Interviewer: A histidine sits on a strand at this site, with greasy side chains and acidic loops nearby. The target is PTS glucose transporter subunit IIA from Actinomycetes, possibly just one domain of it.

Its sequence: MTVRVTAPLAGRVAPLSTVPDSVFAEQMLGSGVAIEPAAGRLDVVAPIPGSIAKLHPHAFVVVGDDGAGVLVHLGIDTVELGGTAFEVHAAEGDAVAAGDTVVTMDADVVRERGLPAVCPVVLMESEPDGTAEHAAGEVRPGDPLFTWDG

The starting design, a 91-residue helical minibinder: QSKELKKELKKDKDDKDFFEELRKTIEKYLFLLSIIIALVERHEERIKKAKDEKDKKKFKERYKRYLKRLEQLEEKVKDIAKLMKEFDKAQ

Folding the sequences together gives this model.
């Protein structure tokens, strides 16, 4: 079954290898892409249908019915912000459809604090380089982002 | 562990800045570990509930990959903890 991951936020797609954190750049948590977010306040939406397995202001995991876990991590080192740049709109255990808002991110605040705003989006079950059909250029929430053949 | 870290952070400004960066790094990895642990637990349940041998084999392969990722992150935490102990000894 092919898992189809959609963009959780607006921005410009970049390879994971460009993320300034070796955990993501070396694909230790799986394959996928990153998104350099658009300016301002952004809705961050569920990238697949499923349930919210983990939820923090700066990161969440949605697990689909087939067990695929997609991690959306908002910025790098953004746990340091203590939630300041983020508003949470969901709870752990919530059922979600793709496109349901989970968090609001203020990317301008992240950048003003001197932290990288880039957002890794990874399929945690995938092997390194195990995802395909990577979007390029600009994306909006709900646009196709990448696929994984589970 | 926190009392020993506190002593190191009172040493001087440069040591304080270095320990603060180590503390931030370990918090990051512990958060990521908590996510992977939750997914490992979910896959344990999937293996137990799987009735199709094809699905069960698929879930076992995924479970093994999650365990490998867990081990890799645990090694990073272990490396950081060792570095913090070395700075404590330098006092």
């Amino acid at each position: 079954m092919t898992v189809r991951v959609t963009a959780p936020l607006a921005g410009r797609v970049a390879p994971l290898s460009t993320v300034p954190d070796s955990v993501f750049a070396e694909q230790m948590l799986g394959s996928g892409v990153a998104i350099e977010p658009a300016a301002g306040r952004l809705d961050v939406v569920a990238p697949i249908p499923g349930s919210i397995a983990k939820l923090h202001p700066h990161a969440f995991v949605v697990v689909g019915d087939d067990g695929a876990g997609v991690l959306v991590h908002l910025g790098i080192d953004t746990v340091e912000l203590g939630g300041t740049a983020f508003e949470v709109h969901a709870a752990e255990g919530d059922a979600v459809a793709a496109g349901d808002t989970v968090v609001t991110m203020d990317a301008d605040v992240v950048r003003e604090r001197g932290l990288p705003a880039v957002c890794p989006v990874v399929l945690m079950e995938s092997e390194p380089d195990g995802t395909a059909e990577h979007a390029a250029g600009e994306v909006r929430p709900g646009d196709p982002l990448f696929t994984w053949d589970g | 562990q926190s009392k020993e870290l506190k002593k190191e952070l009172k040493k001087d400004k440069d040591d304080k800045d270095f320990f603060e960066e180590l503390r931030k790094t370990i918090e990051k990895y512990l958060f990521l570990l908590s996510i992977i642990i939750a997914l490992v637990e979910r896959h344990e349940e999937r293996i137990k509930k799987a009735k199709d041998e094809k699905d069960k084999k698929k879930f076992k392969e995924r479970y093994k990959r999650y365990l490998k990722r867990l081990e890799q992150l645990e090694e990073k935490v272990k490396d950081i903890a060792k570095l913090m102990k070395e700075f404590d000894k330098a006092q």

What kind of evidence do we have?

Designer: Every structure and binding outcome here is computed, not measured.

Interviewer: Round one makes the mutations R69V and L73M. Binder Arg69 hydrogen-bonds to the backbone of target Met28, and Leu73 rests against target Val23 and Met28. What happens?

Designer: Predicted binding is about unchanged, so the starting design remains the current lead. Val69 still touches target Met28 without the hydrogen bond, and Met73 shifts to target Leu29. Nonpolar contact may be enough here.

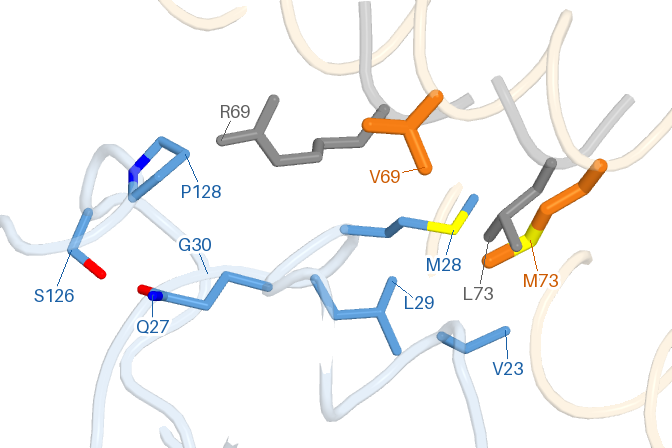
R69V and L73M near target Val23, Met28 and Leu29, with old side chains gray, new ones orange and target residues blue. The close-ups each come from a single predicted structure, whose polar contacts are dashed; the text follows the consensus of the predictions, so the two can differ.

Interviewer: Next come K28R and L73D. Binder Lys28 forms salt bridges with target Asp21 and Asp77, while Leu73 covers Val23 and Met28.

Designer: This is predicted to bind worse and is dropped. The model cannot place the binder reliably, so there are no contacts to read. A carboxylate facing a greasy patch is a plausible cause, but the arginine could contribute.

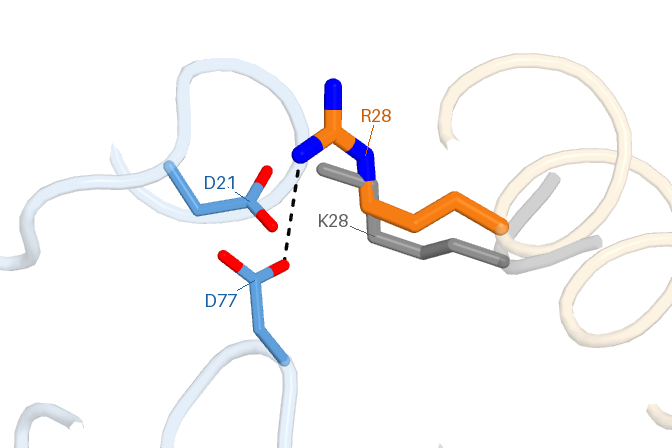
K28R beside target Asp21 and Asp77.

Interviewer: What about R42A with H43Q? Binder Arg42 lies against target Val63, and His43 against target Glu125.

Designer: The pair is predicted to bind far better and becomes the current lead. Ala42 only grazes target Val63, and Gln43 brushes Asp66 and Gly67. Binder Ala38 now reaches target Ala53, and binder Arg62 meets Gly67 and Ala68, though other contacts go. Less bulk may let the helix settle differently, but neither mutation can be credited alone.

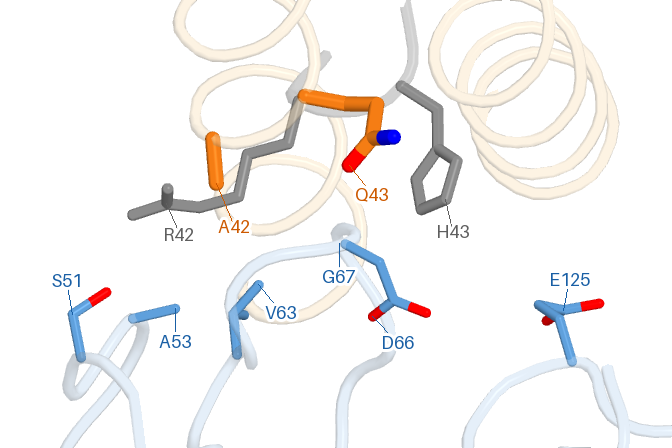
R42A and H43Q near target Val63, Asp66, Gly67 and Glu125.

Interviewer: Then S34H and I35L. Binder Ser34 skims target Lys54 and His56, and Ile35 sits on target Lys54 and Val61.

Designer: By the model, this is much less likely to bind, and it is discarded. No dependable pose emerges. Histidine may crowd the strand, or leucine's different branching may fit it poorly.

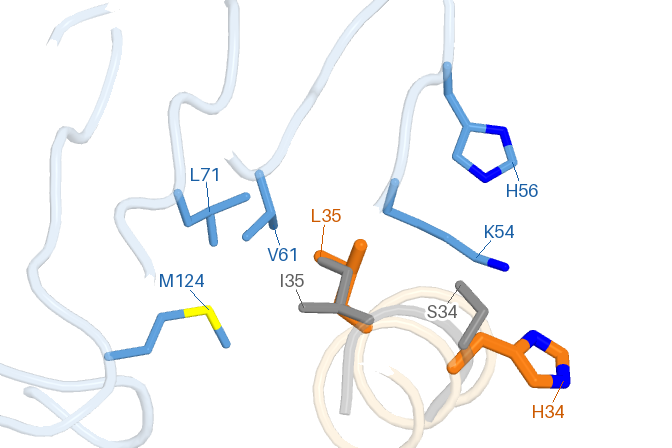
S34H and I35L near target Lys54, His56 and Val61.

Interviewer: Round five combines K28S and R62K. Binder Lys28 pairs with target Asp21 and touches Val23. Binder Arg62 bonds to both the backbone and side chain of target Asp66, and contacts Gly67, Ala68 and Trp148.

Designer: It is predicted to bind worse, so the lead stands. Ser28 hardly reaches target Asp77 and Val79, while Lys62 leaves the Asp66 loop for a salt bridge with target Glu125. Lysine keeps the charge but perhaps cannot replace arginine's broad hydrogen-bonding tip.

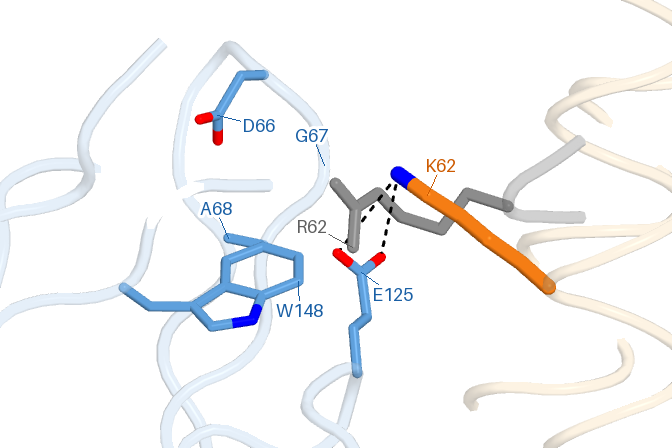
R62K near target Asp66, Gly67, Glu125 and Trp148.

Interviewer: And F31A with S34E? Binder Phe31 lies on target His56 and Ala59, and Ser34 is in faint contact with Lys54 and His56.

Designer: The model finds this much more likely to bind, making it the current lead. Ala31 touches the target only lightly, and Glu34 hydrogen-bonds to target His56. Binder Lys28 regains its salt bridge with target Asp77, and binder Tyr29 bonds to Asp21. Removing the ring may ease crowding while glutamate engages the histidine, though their shares are unknown.

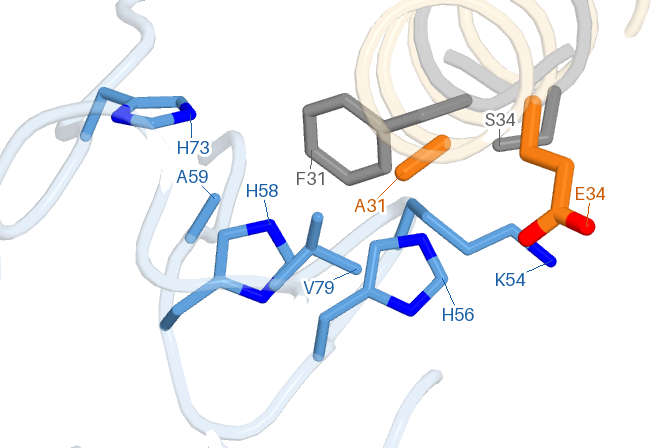
F31A and S34E around target Lys54, His56 and Ala59.

Interviewer: Now L39Y and K58R. Binder Leu39 nestles against target Val61 and Met124, while Lys58 scarcely meets target Asp66.

Designer: These are predicted to bind far worse and are not kept. Arg58 stays peripheral. Tyr39 hydrogen-bonds to target Glu125 and the Gly67 backbone, but binder Leu32 loses target Phe24 and Leu29. The larger ring may lever the helix off that nonpolar patch.

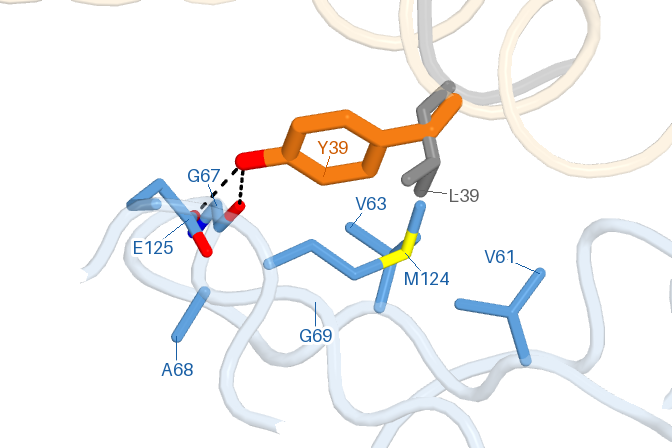
L39Y among target Val61, Gly67, Met124 and Glu125.

Interviewer: Round eight brings Y29P and A31P. Binder Tyr29 bonds to target Asp21 and touches Val23, and Ala31 grazes target His56, His58 and Val79.

Designer: Binding is much less likely, by the model, and the lead is unchanged. There is no trustworthy pose. Proline lacks the backbone hydrogen a helix needs, so these probably distort the first helix.

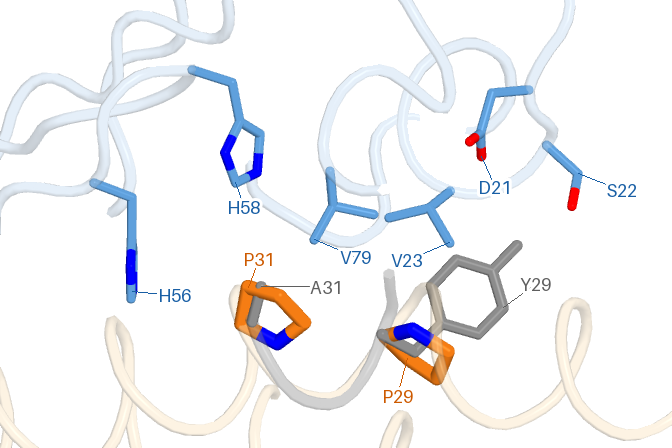
Y29P and A31P near target Asp21, Val23 and His56.

Interviewer: How do E34F and R62F fare? Binder Glu34 bonds to target His56. Binder Arg62 bonds to the target's Asp66 backbone and pairs with Glu125.

Designer: The variant is predicted to bind far worse, so it is set aside. Phe34 makes little contact, and Phe62 leans on target Gly67, Glu125 and Trp148. Neither ring can make the polar bonds it replaces, which likely explains the drop.

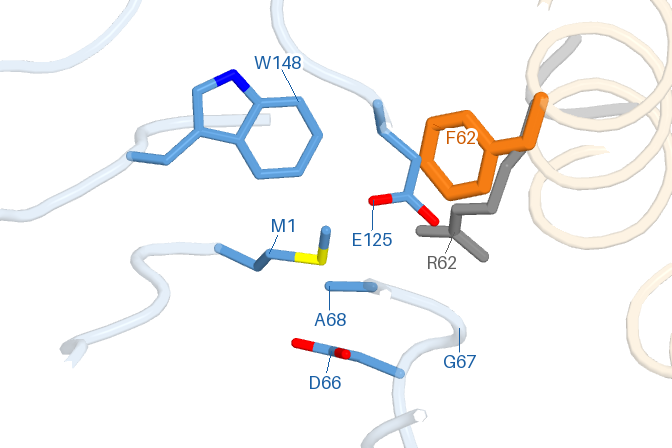
R62F near target Asp66, Gly67, Glu125 and Trp148.

Interviewer: Consider K24I and E27K. Binder Lys24 forms a salt bridge with target Glu80, and Glu27 touches target Val79.

Designer: This design is predicted to bind better and takes over as the current lead. Ile24 rests on target Asp77 and Glu80. Lys27 keeps the Val79 contact and pairs with Glu80, as binder Arg23 now does too. Trading an acid for a base plausibly suits this acidic loop, although binder Glu20 ends up near target Glu80.

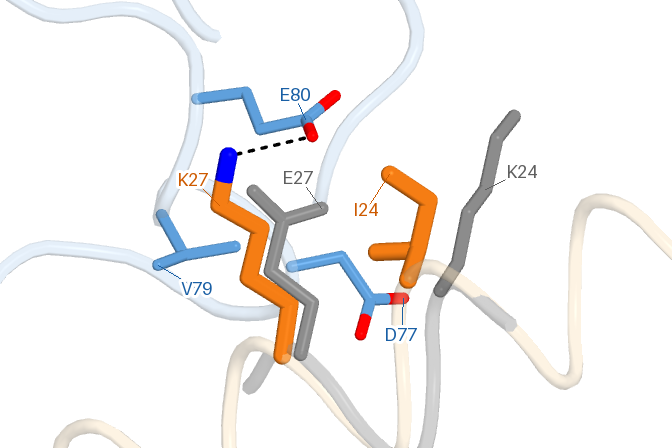
K24I and E27K beside target Asp77, Val79 and Glu80.

Interviewer: Next are R62E and K76E. Binder Arg62 still holds target Asp66 and Glu125, and Lys76 lies across target Val23 and Met28.

Designer: By the model, they leave the design much less likely to bind, and they are dropped. The binder's placement becomes uncertain. Glu62 would face acidic target residues, so repulsion is a reasonable guess, but K76E may also hurt.

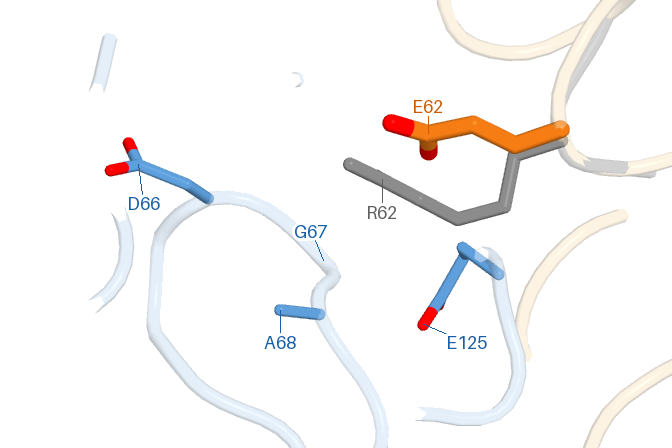
R62E near target Asp66 and Glu125.

Interviewer: What of R65K and R69H? Binder Arg65 touches target Glu125 and pairs with Glu127. Binder Arg69 bonds to the target backbone at Met28, Met124 and Ser126.

Designer: The design is about as likely to bind, by the model, and the lead stays. Lys65 preserves the salt bridge, and His69 keeps the bonds to target Met28 and Met124. The replacements seem to do much the same jobs.

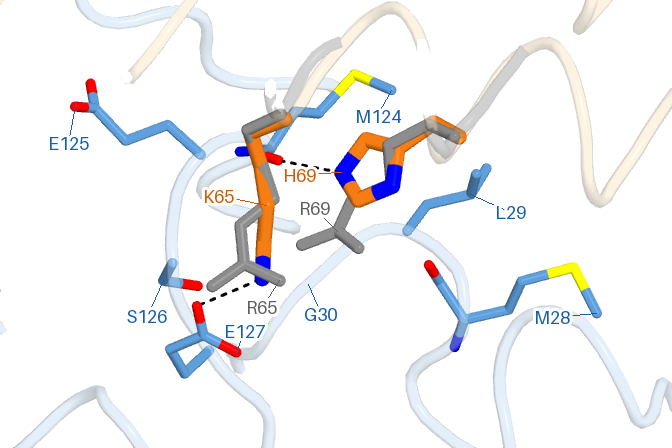
R65K and R69H near target Met28, Met124, Ser126 and Glu127.

Interviewer: Round thirteen pairs K28S with Q72A. Binder Lys28 bridges target Asp21 and Asp77, and Gln72 touches target Met28.

Designer: Predicted binding hardly moves, and neither mutation is carried forward. Both new side chains make only glancing contact, while binder Leu32 gains target Leu71 and His73. The salt bridges look dispensable here. That points toward R62K as the trouble in round five, though the surrounding sequence differed.

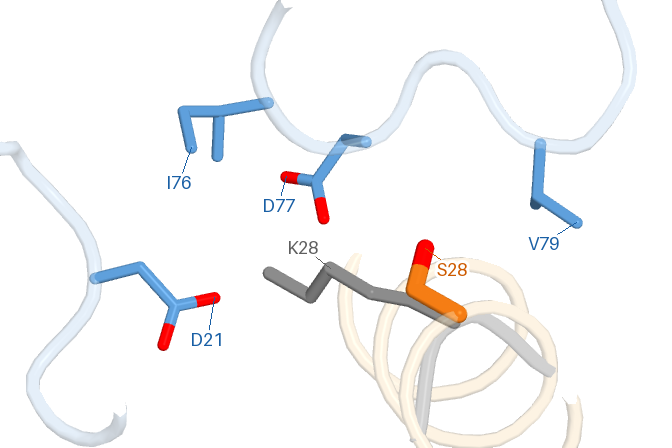
K28S near target Asp21, Asp77 and Val79.

Interviewer: Then R65H and Y66K. Binder Arg65 pairs with target Glu127, and Tyr66 lies over target Met124 and Glu125.

Designer: This is predicted to bind far worse and is rejected. His65 gives up the salt bridge for a bond to the target's Glu125 backbone. Lys66 pairs with Glu125 and bonds to the Gly67 backbone, but leaves Met124. The new polar bonds apparently cannot repay the lost ring contact or the Glu127 pairing.

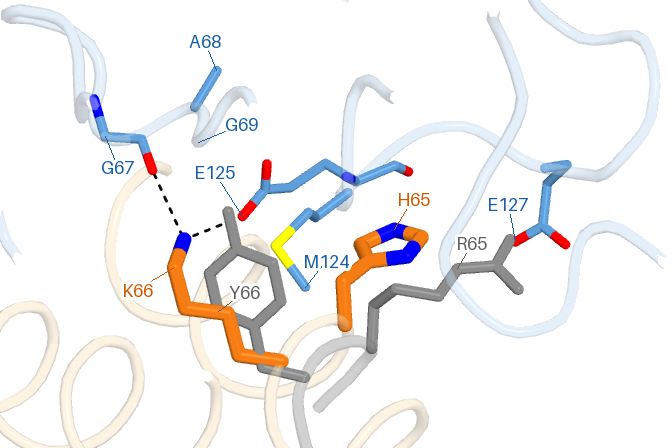
R65H and Y66K near target Gly67, Met124, Glu125 and Glu127.

Interviewer: And E34S with R46Y? Binder Glu34 bonds to target His56, and Arg46 to the target backbone at Gly64 and Asp65.

Designer: The model makes this less likely to bind, so the lead holds. Ser34 and Tyr46 retain those hydrogen bonds, and the contacts offer no clear explanation. Losing charge at either position might matter.

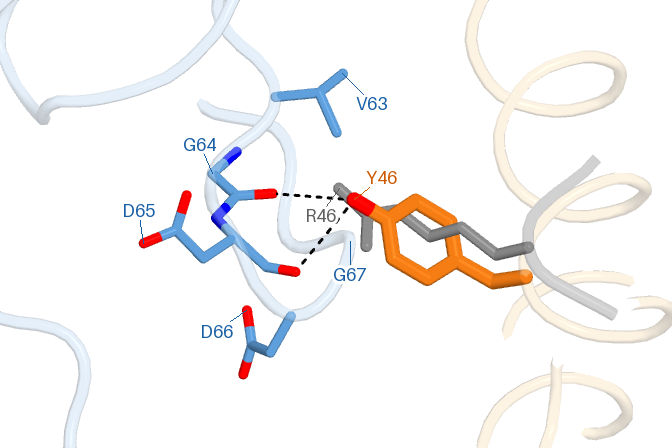
R46Y beside target Gly64, Asp65, Asp66 and Gly67.

Interviewer: Which design comes out best overall?

Designer: The round ten design, carrying K24I, E27K, F31A, S34E, R42A and H43Q. It is predicted to bind far better than the start, with a confidently modelled interface.

Its sequence: QSKELKKELKKDKDDKDFFEELRITIKKYLALLEIIIALVEAQEERIKKAKDEKDKKKFKERYKRYLKRLEQLEEKVKDIAKLMKEFDKAQ

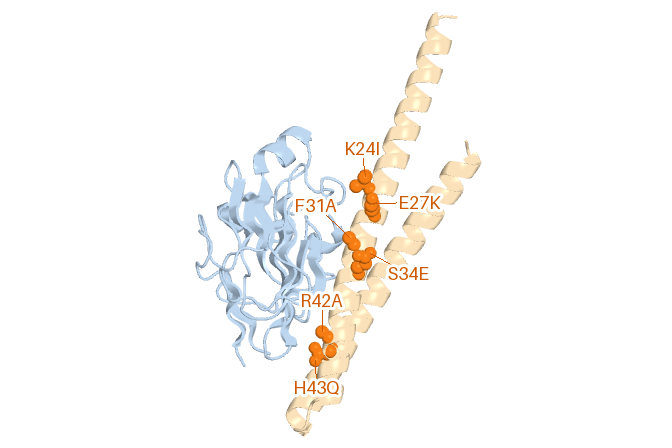
The whole final complex, with the target pale blue, the binder pale orange and side chains that differ from the start as orange spheres.

Interviewer: So what does this target want from a binder?

Designer: The predictions favor a nonpolar center, with binder Leu32, Ile35, Leu39 and Tyr66 covering target Phe24, Leu29, Val61 and Met124. They favor alanine at binder positions 31 and 42, and Glu34 facing target His56. Around the rim, binder Arg23 and Lys27 meet target Glu80, Arg46 and Arg62 grip the backbone of the Asp66 loop, and a basic residue at 65 meets Glu127. Binder positions 28, 69 and 72 look more forgiving.

Since the mutations come in pairs, individual blame is tentative. Still, the predictions argue against helix prolines, rings at binder positions 34 and 39, replacing Arg62 or Tyr66, and acids facing the target's Val23 and Met28 patch.